User: I have an antibody Fv aimed at shikimate kinase and want to learn what this target rewards. How does the starting design sit?
Target, shikimate kinase: MAEKRNIFLVGPMGAGKSTIGRQLAQLLNMEFIDSDNEIEQRAGADISWIFDIEGEDGFRKREERIINELTQKQGIVLSTGGGAILSKETRNHLSARGIVIYLQTTVDKQFERTQRDKKRPLLQGVEDVRKVLEDLAQVRNPLYEEVADITLPTDEQSAKLMASHIVELIDNFNS
Starting design, VH then VL: VH: EVQLVESGGGLVQPGGSLRLSCAASGYTSSDLGINWVRQAPGKGLEWMGWITSDNDYTIYADSVKGRFTFSLDTSKSTAYLQMNSLRAEDTAVYYCARVDTGSAFSYWGQGTLVTVSS VL: DIQMTQSPSSLSASVGDRVTITCKASQNIYSYLAWYQQKPGKAPKALIYSADSLQSGVPYRFSGSGSGTDFTLTISSLQPEDFATYYCQQGYRGRLTFGQGTKVEIK

In silico complex, binder last:
Amino acid sequence: MAEKRNIFLVGPMGAGKSTIGRQLAQLLNMEFIDSDNEIEQRAGADISWIFDIEGEDGFRKREERIINELTQKQGIVLSTGGGAILSKETRNHLSARGIVIYLQTTVDKQFERTQRDKKRPLLQGVEDVRKVLEDLAQVRNPLYEEVADITLPTDEQSAKLMASHIVELIDNFNS
Amino acid sequence: EVQLVESGGGLVQPGGSLRLSCAASGYTSSDLGINWVRQAPGKGLEWMGWITSDNDYTIYADSVKGRFTFSLDTSKSTAYLQMNSLRAEDTAVYYCARVDTGSAFSYWGQGTLVTVSS
Amino acid sequence: DIQMTQSPSSLSASVGDRVTITCKASQNIYSYLAWYQQKPGKAPKALIYSADSLQSGVPYRFSGSGSGTDFTLTISSLQPEDFATYYCQQGYRGRLTFGQGTKVEIK
């Protein structure tokens, strides 16, 4: 087998990056890595707590460094945090070092999913969750589109079906 | 497997100093993030603070500011706790601990006992 | 700092009993709550993270519930090895804090 290319998943919270990414890695017999989990394990601290103590700037420095390191690996499926693409350096590394898949979801779908997920405390403390999601999308969606090699809507299909579809899209992309 | 091992505890007189070590092993990161937690005999758990090599950040609980200092030697994967001007109320078992997932301390050392007594 | 208050401070129960321990936060901590078991002479062991998620290797008789300010640890059928002190801990903000502990004694 020739050296497998890296696959990088980008997209907003609620797009299913980790769920779809795990399935994709299993189908391709590749290692799955979640960059947010890597940040936590290295700091020995929760991401929410890192934000509180070090601020967003501190978290973004950690995020940029870890993604630079991880993307130098071979044959991984990497799930990135929704804000990772805010870094131009990160966008350059993702573009250069693998196949970038943008998992699209609508603000309406994100809003529905956050209403079901009682374990999203950063959104529960916000008076207008929909507006926050809309504001994030306005800034971030152009950056996801800029970096993406493949764009895929993640509507109501299962993670397994979405992962199978991604395998087909990757095969066509490499042709 | 991630492991944490404390050492350096013992008997010390009031006003004395002692340095504790926390050796970390079993993970592949060059960054080292360690929480210190102590427990006085018959009492509950008290978080003392956190130190990390990434971003060079240190935070102390109010109870230990000024007398205790955290440091790291990332080449040895070891955290240090320097304790000065020790008092009887500093008598405790001292633990190091790390978060793995979900804001729980999943990794704890076995603890090292510090006794401050004449 | 966020204060964590546990109830009761101690309890005695028989093997097979259902045991409930509560923990109250002085302000909203959402679901950033962990439960620990500590046996005499040992380091604490994480049981529950994120309020209701069971740590790997922890028996299913342990469960957590609650969010916001009110949290509960339940042991559905107390076993002899469950004799221990139990602590809650908030991991939401600032300086991390533990509850004062609940000692569970088995008759």

Reply: It sits on a patch of helices and loops centred on target W49, with residues numbered sequentially along each chain. VH does most of the work. W47 and W50 pack on target W49, D54 forms salt bridges with target R62 and R65, and N55 hydrogen-bonds to target E54 and R65 and to the backbone of G58. In CDR-H3, V99 pairs backbone to backbone with target G44, while R98 and D100 reach target Q41. VL adds L96 against target W49 and Y30 at target G125. Structures and binding effects alike come from a structure prediction model judging the interface; none of this is measured.

User: Real talk, is VH N55R + V99M + VL D52S bad news for binding?

Reply: Yes, binding is predicted to suffer badly, so the template stays as it is. N55, in CDR-H2, bonds to target E54, R65 and the G58 backbone; V99, in CDR-H3, packs on target G44 and A45. VL D52, in CDR-L2, has no steady contact to lose. The model can't place the new residues confidently. One plausible problem is R55, which brings positive charge towards target R65, but the three substitutions aren't separated.

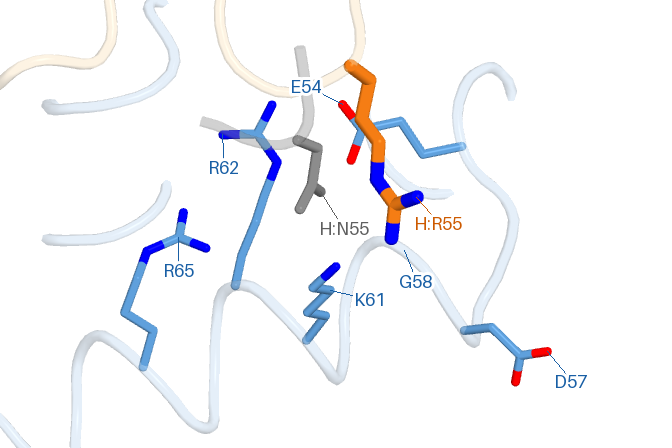
VH N55R near target E54, R62 and R65, with the old side chain in gray, the new one in orange and the target in blue. These views use one predicted model apiece and draw its polar contacts as dashes; the description keeps to bonds found in a majority of the models.

User: Is the VH N55F + V99T + VL G91R variant a stronger binder?

Reply: No, it's predicted to be a much weaker one, and the template is unchanged. N55 again gives up its place between target E54 and R65, and phenylalanine has no polar group to replace those hydrogen bonds. V99T puts a polar hydroxyl where valine packs on target G44 and A45. VL G91, in CDR-L3, only grazes target W49 beforehand. The new contacts are uncertain, and the blame can't be divided.

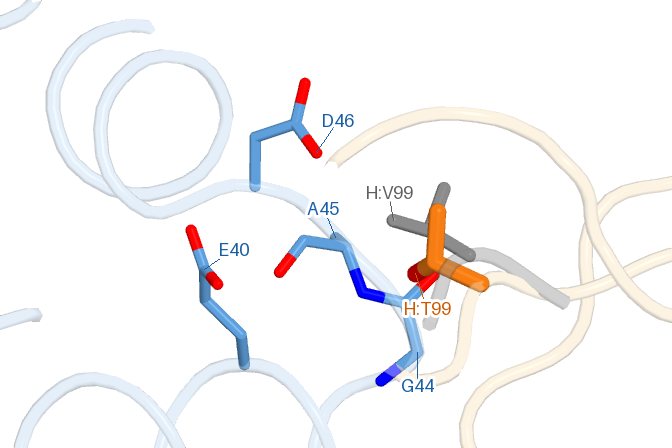
VH V99T beside target G44, A45 and D46.

User: Would the VH D100S variant be a stronger or a weaker candidate for binding the target?

Reply: Weaker, by the model's estimate, so D100 stays in the template. This CDR-H3 aspartate hydrogen-bonds to target Q41. Serine is shorter and uncharged, so it may not replace that bond well, though its modelled position is too unsure to confirm this. As the only substitution, it does account for the predicted drop.

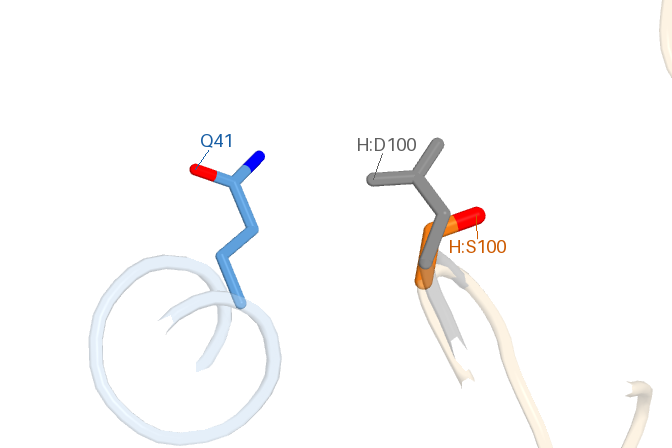
VH D100S facing target Q41.

User: Thinking about VH R98K for the binder. Worth it?

Reply: Probably not; binding is predicted to fall, and the template keeps R98. The arginine side chain, in CDR-H3, hydrogen-bonds to the backbone of target Q41 and packs on target G44. Lysine keeps the positive charge, so lost charge can't be the explanation. The model gives no dependable position for K98, and the contacts leave the drop unexplained.

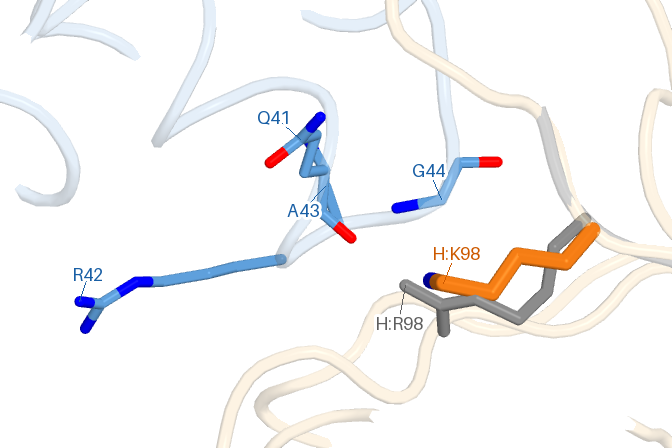
VH R98K laid onto the earlier design's pose, near target Q41 and G44.

User: How does VH N55E + VL R93P + G94V alter the way the binder recognises the target?

Reply: Recognition is predicted to worsen sharply, so none of the three is carried forward. N55E places a negative charge near target E54, a likely source of repulsion. In CDR-L3, R93 packs on target D52, and G94 uses its backbone to hydrogen-bond with target W49 and D52. Where the replacements settle is unclear, and any of them could contribute.

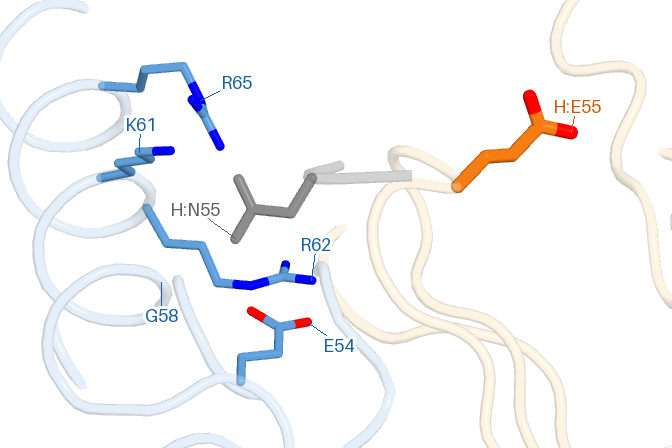
VH N55E laid onto the earlier design's pose, near target E54, R62 and R65.

User: Would VH S29Y + Y57T + T101S be a gain or a loss for binding to the target?

Reply: A gain, according to the prediction, and all three substitutions enter the template. In CDR-H1, Y29 still packs on target R42, as S29 does, but offers a larger aromatic surface. In CDR-H2, Y57 gives up its bond to the target I53 backbone, while T57 hydrogen-bonds to target E54 instead. S101, in CDR-H3, has only a marginal contact, now with target E40 rather than N37. Neighbouring N55 also packs on target E54. The larger surface at 29 may help, but the gain belongs to the set.

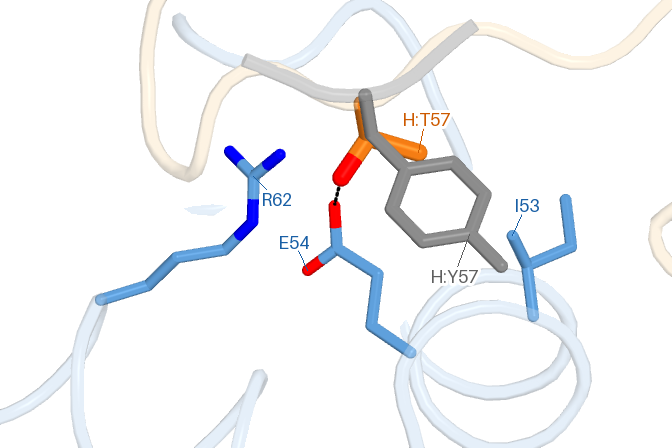
VH Y57T near target I53, E54 and R62.

User: Real talk, is VH I34L bad news for binding?

Reply: No, good news: binding is predicted to rise, and L34 joins the template. The direct contact hardly changes, since both residues only graze target A43 from CDR-H1. The differences appear elsewhere: VH Y29 gains a hydrogen bond to target E38, VL S50 packs on target K118, and the VL G91 backbone bonds to target S48. Those additions fit the gain, but the contacts don't show how such a similar nonpolar side chain brings them about.

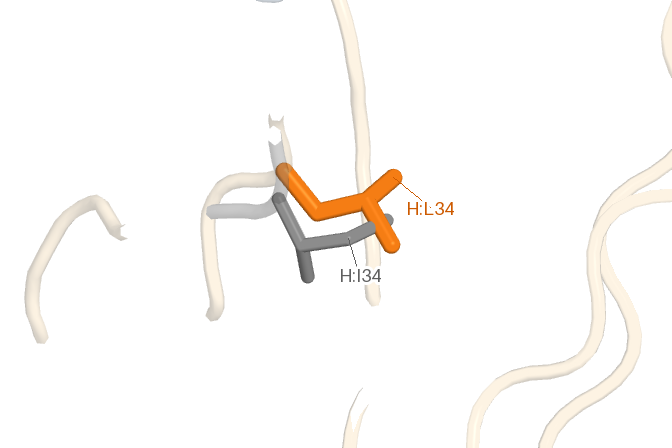
VH I34L, with no target residue close enough to be drawn.

User: Is the VH Y29D + V99N + F105Y variant a stronger binder?

Reply: No, the model expects a far weaker binder, so the template is kept. Y29 now hydrogen-bonds to target E38 and Q41 and packs around R42. Aspartate loses the aromatic ring and brings negative charge towards target E38, which probably hurts. V99N puts a polar group where valine packs on target G44, A45 and W49; F105Y alters another CDR-H3 residue that packs on W49. None of the new side chains has a reliable modelled position, and their effects can't be told apart.

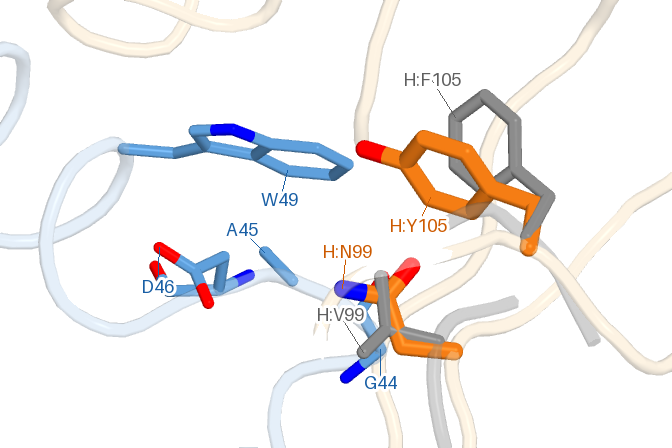
VH V99N and F105Y laid onto the earlier design's pose, near target G44, A45 and W49.

User: Would the VH D31G + I59T + VL S50I + D52Y variant be a stronger or a weaker candidate for binding the target?

Reply: Much weaker, the prediction suggests, and the template doesn't change. VH D31 only brushes target R42, while I59, in CDR-H2, packs on target I53. In CDR-L2, S50 packs on target K118 and D52 now forms a salt bridge with it. Tyrosine can't replace that charge pair, a likely cost, but four substitutions arrive together and their new contacts are unresolved.

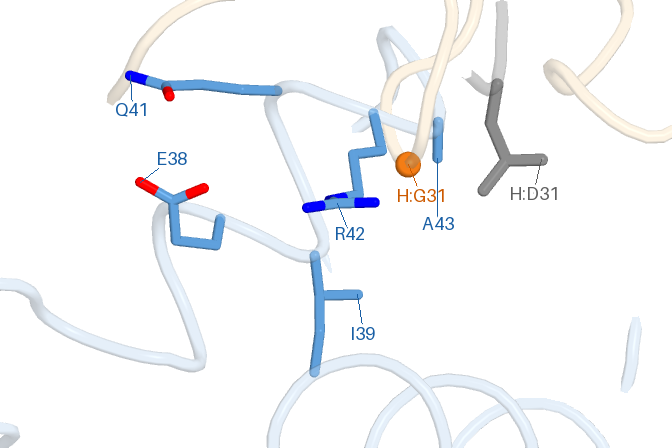
VH D31G laid onto the earlier design's pose, near target E38, Q41 and R42.

User: Thinking about VH G102P for the binder. Worth it?

Reply: Probably not; a large fall in binding is predicted, and G102 remains in the template. This CDR-H3 glycine lightly touches target E40, D46 and K119; proline keeps only the touch on K119. VH W47 and W50 gain packing on target W49, but Y29 loses its contacts with target E38 and V99 loses packing on W49. Proline's added bulk may disturb the loop. Here the predicted loss does trace to one substitution.

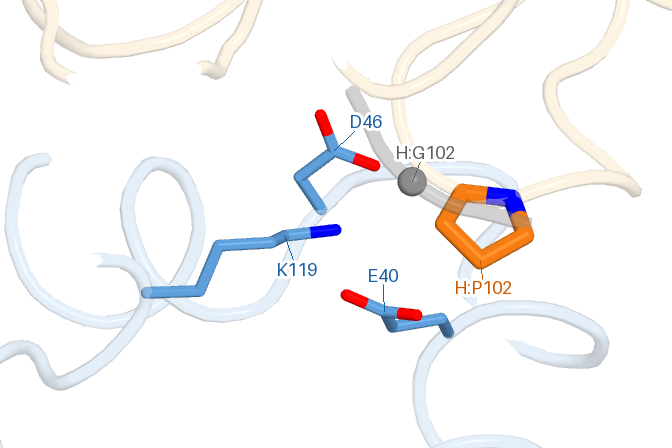
VH G102P near target E40, D46 and K119.

User: How does VH V99L + VL Q89G + G94R alter the way the binder recognises the target?

Reply: Recognition is predicted to worsen greatly, leaving the template as before. V99 packs on target G44, A45 and W49, and leucine, though also nonpolar, is larger and may fit less well. In CDR-L3, Q89 barely meets target W49, while the G94 backbone hydrogen-bonds to target D52. The replacements can't be located with confidence, so the loss can't be assigned to one of them.

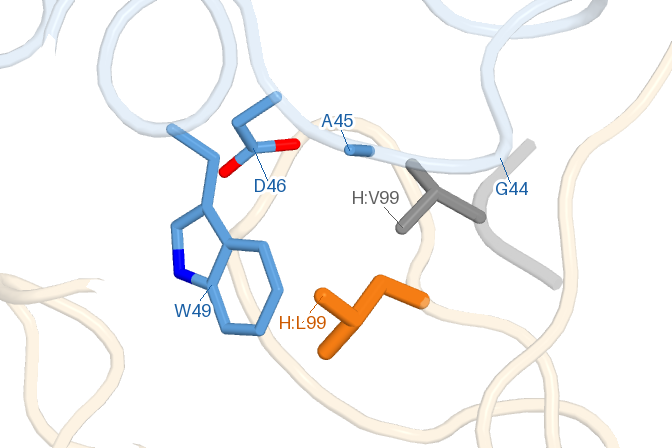
VH V99L near target G44, A45 and W49.

User: Would VH Y29L + VL Q89M + G94E be a gain or a loss for binding to the target?

Reply: A loss, by prediction, and the template holds. The binder settles in a different pose, where L29 and M89 have no steady target contact. E94 instead pairs backbone to backbone with target Q72 and packs on Q72 and Q74. Leucine lacks the ring and hydroxyl that Y29 uses around target E38, Q41 and R42, which may weaken the original placement. With the whole pose moved, no single substitution can be blamed.

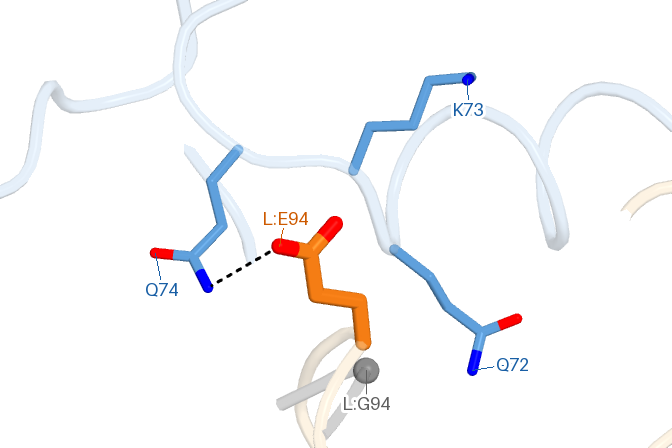
VL G94E near target Q72 and Q74, with the old binder laid onto the new pose.

User: Real talk, is VL S50A + S53R + Y92H + L96S bad news for binding?

Reply: Yes, binding is predicted to suffer heavily, so the template is retained. S50 packs on target K118, Y92 on target Q124 and L96 on target W49; S53 has no steady contact. L96S swaps a nonpolar side chain for a small polar one against tryptophan, a plausible weakness. The model is unsure where all four new residues go, and their separate effects remain unknown.

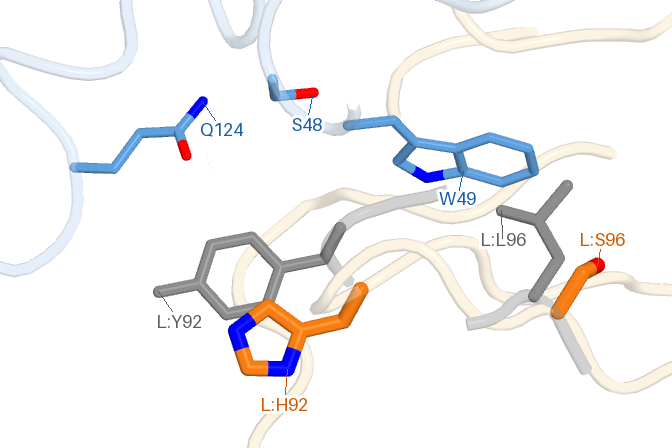
VL Y92H and L96S near target W49 and Q124.

User: Is the VH R98Y + G102Q + VL Y32W variant a stronger binder?

Reply: No, it's predicted to be far weaker, and the template stands. R98 holds the target Q41 backbone through its side chain, and G102 makes light contacts nearby. In CDR-L1, Y32 packs on target S48, K118 and Q124 and hydrogen-bonds to the K118 backbone. Tryptophan is larger and lacks tyrosine's hydroxyl, so it may suit this spot poorly. No trustworthy new contacts emerge to show which substitution matters most.

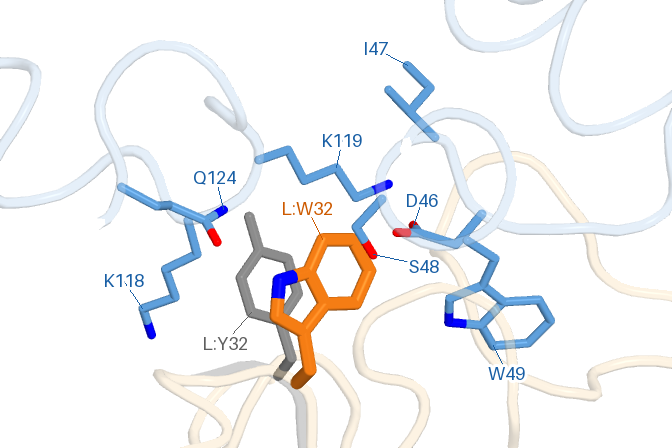
VL Y32W laid onto the earlier design's pose, near target S48, K118 and Q124.

User: Would the VH N55K + F105Y + VL L96T variant be a stronger or a weaker candidate for binding the target?

Reply: Much weaker, it's predicted, with no change to the template. N55 bonds to target E54, R65 and the G58 backbone, and also packs on R62. Lysine adds positive charge beside target R62 and R65, so repulsion is a reasonable suspicion. F105 and L96 both pack on target W49, and both become more polar. The new placements are doubtful, and the three effects stay entangled.

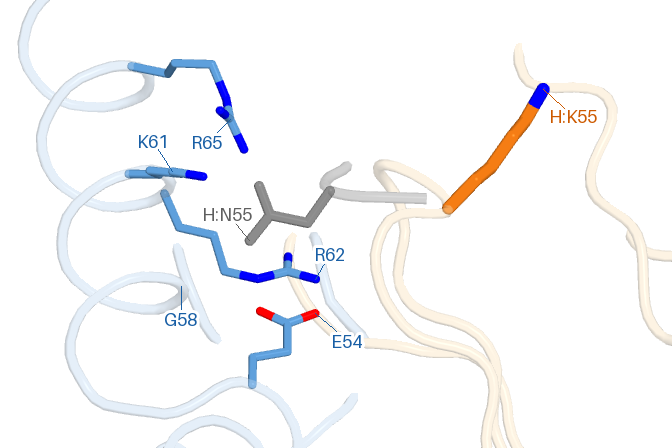
VH N55K laid onto the earlier design's pose, near target E54, R62 and R65.

User: Thinking about VL R95T for the binder. Worth it?

Reply: Probably not; binding is predicted to fall, so R95 stays in the template. This CDR-L3 arginine only skims target D52 and I53, while threonine skims W49. Elsewhere, VH D31 gains packing on target R42, and W47 and W50 gain packing on W49. Against that, Y29 loses packing on target E38, N55 on R62 and V99 on W49. These mixed changes don't clearly explain the result, though the substitution is tested alone.

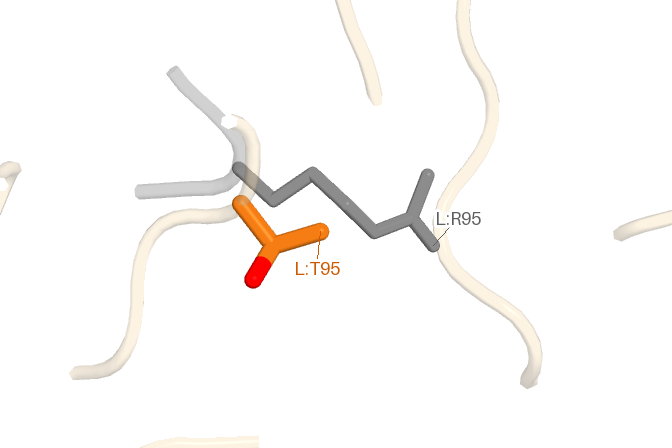
VL R95T, with no target residue close enough to be drawn.

User: How does VH D31E + R98K + VL G91K + R95T alter the way the binder recognises the target?

Reply: Recognition is predicted to improve greatly, and all four substitutions enter the template. E31 packs on target R42 and forms a salt bridge with it, where D31 barely touches, although E31 also lies near the like-charged target E69. K91 trades backbone bonds to target S48 and W49 for a salt bridge with D46, and packs on W49. K98 keeps the bond to the Q41 backbone. The two new charge pairs plausibly help, but the gain belongs to the combination: R98K and R95T are each predicted to weaken binding when tested alone, R98K on the starting design.

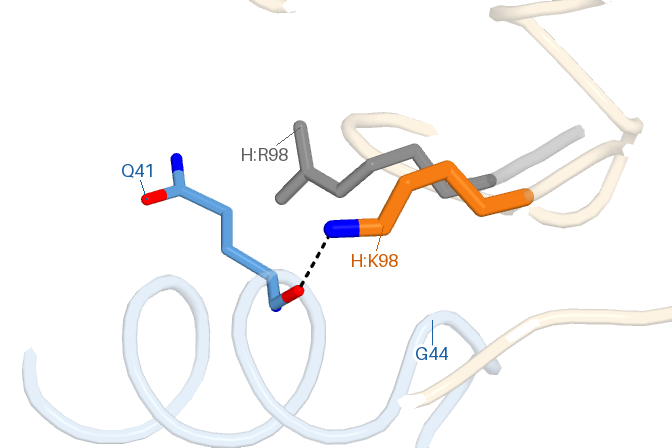
VH R98K near target Q41 and G44.

User: Which design is best overall, then?

Reply: This last variant is, with a predicted interface that is confident and far better than the start's. It carries VH S29Y + D31E + I34L + Y57T + R98K + T101S and VL G91K + R95T.
Final design, VH then VL: VH: EVQLVESGGGLVQPGGSLRLSCAASGYTYSELGLNWVRQAPGKGLEWMGWITSDNDTTIYADSVKGRFTFSLDTSKSTAYLQMNSLRAEDTAVYYCAKVDSGSAFSYWGQGTLVTVSS VL: DIQMTQSPSSLSASVGDRVTITCKASQNIYSYLAWYQQKPGKAPKALIYSADSLQSGVPYRFSGSGSGTDFTLTISSLQPEDFATYYCQQKYRGTLTFGQGTKVEIK

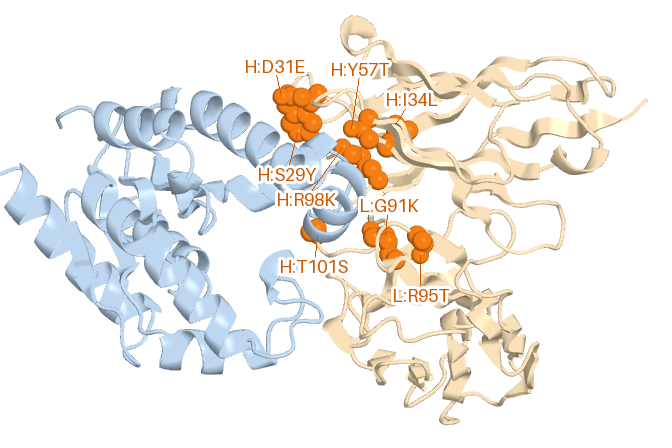
The whole final complex, with the target in pale blue, the binder in pale orange and the side chains that differ from the start as orange spheres.

User: So what does this target want from a binder?

Reply: The predictions favor nonpolar and aromatic surface around target W49, from VH W47 and W50 and VL L96, framed by well-matched charges. VH E31 suits target R42, VH D54 suits R62, VL D52 suits K118 and VL K91 suits D46. Only some of these are tested, and never alone.

At VH 55, a small, neutral, polar asparagine serves target E54 and R65 together; arginine, lysine, glutamate and phenylalanine all appear in variants predicted to be far weaker. VH 99 seems to want compact, nonpolar valine against target G44 and A45, since methionine, threonine, asparagine and leucine fare no better, though always in company. An aromatic residue at VH 29 looks useful beside target Q41 and R42.

The firmest cautions come from single substitutions: keep VH D100 rather than serine, and VH G102 rather than proline. Keeping VL G94, whose backbone bonds to target D52, also looks prudent. VH 98 and VL 95 depend on context, so a substitution that fails alone may still belong in a better combination. Above all, avoid like charges at VH 55 and polar replacements where the binder packs on W49, while remembering that both rest on grouped substitutions.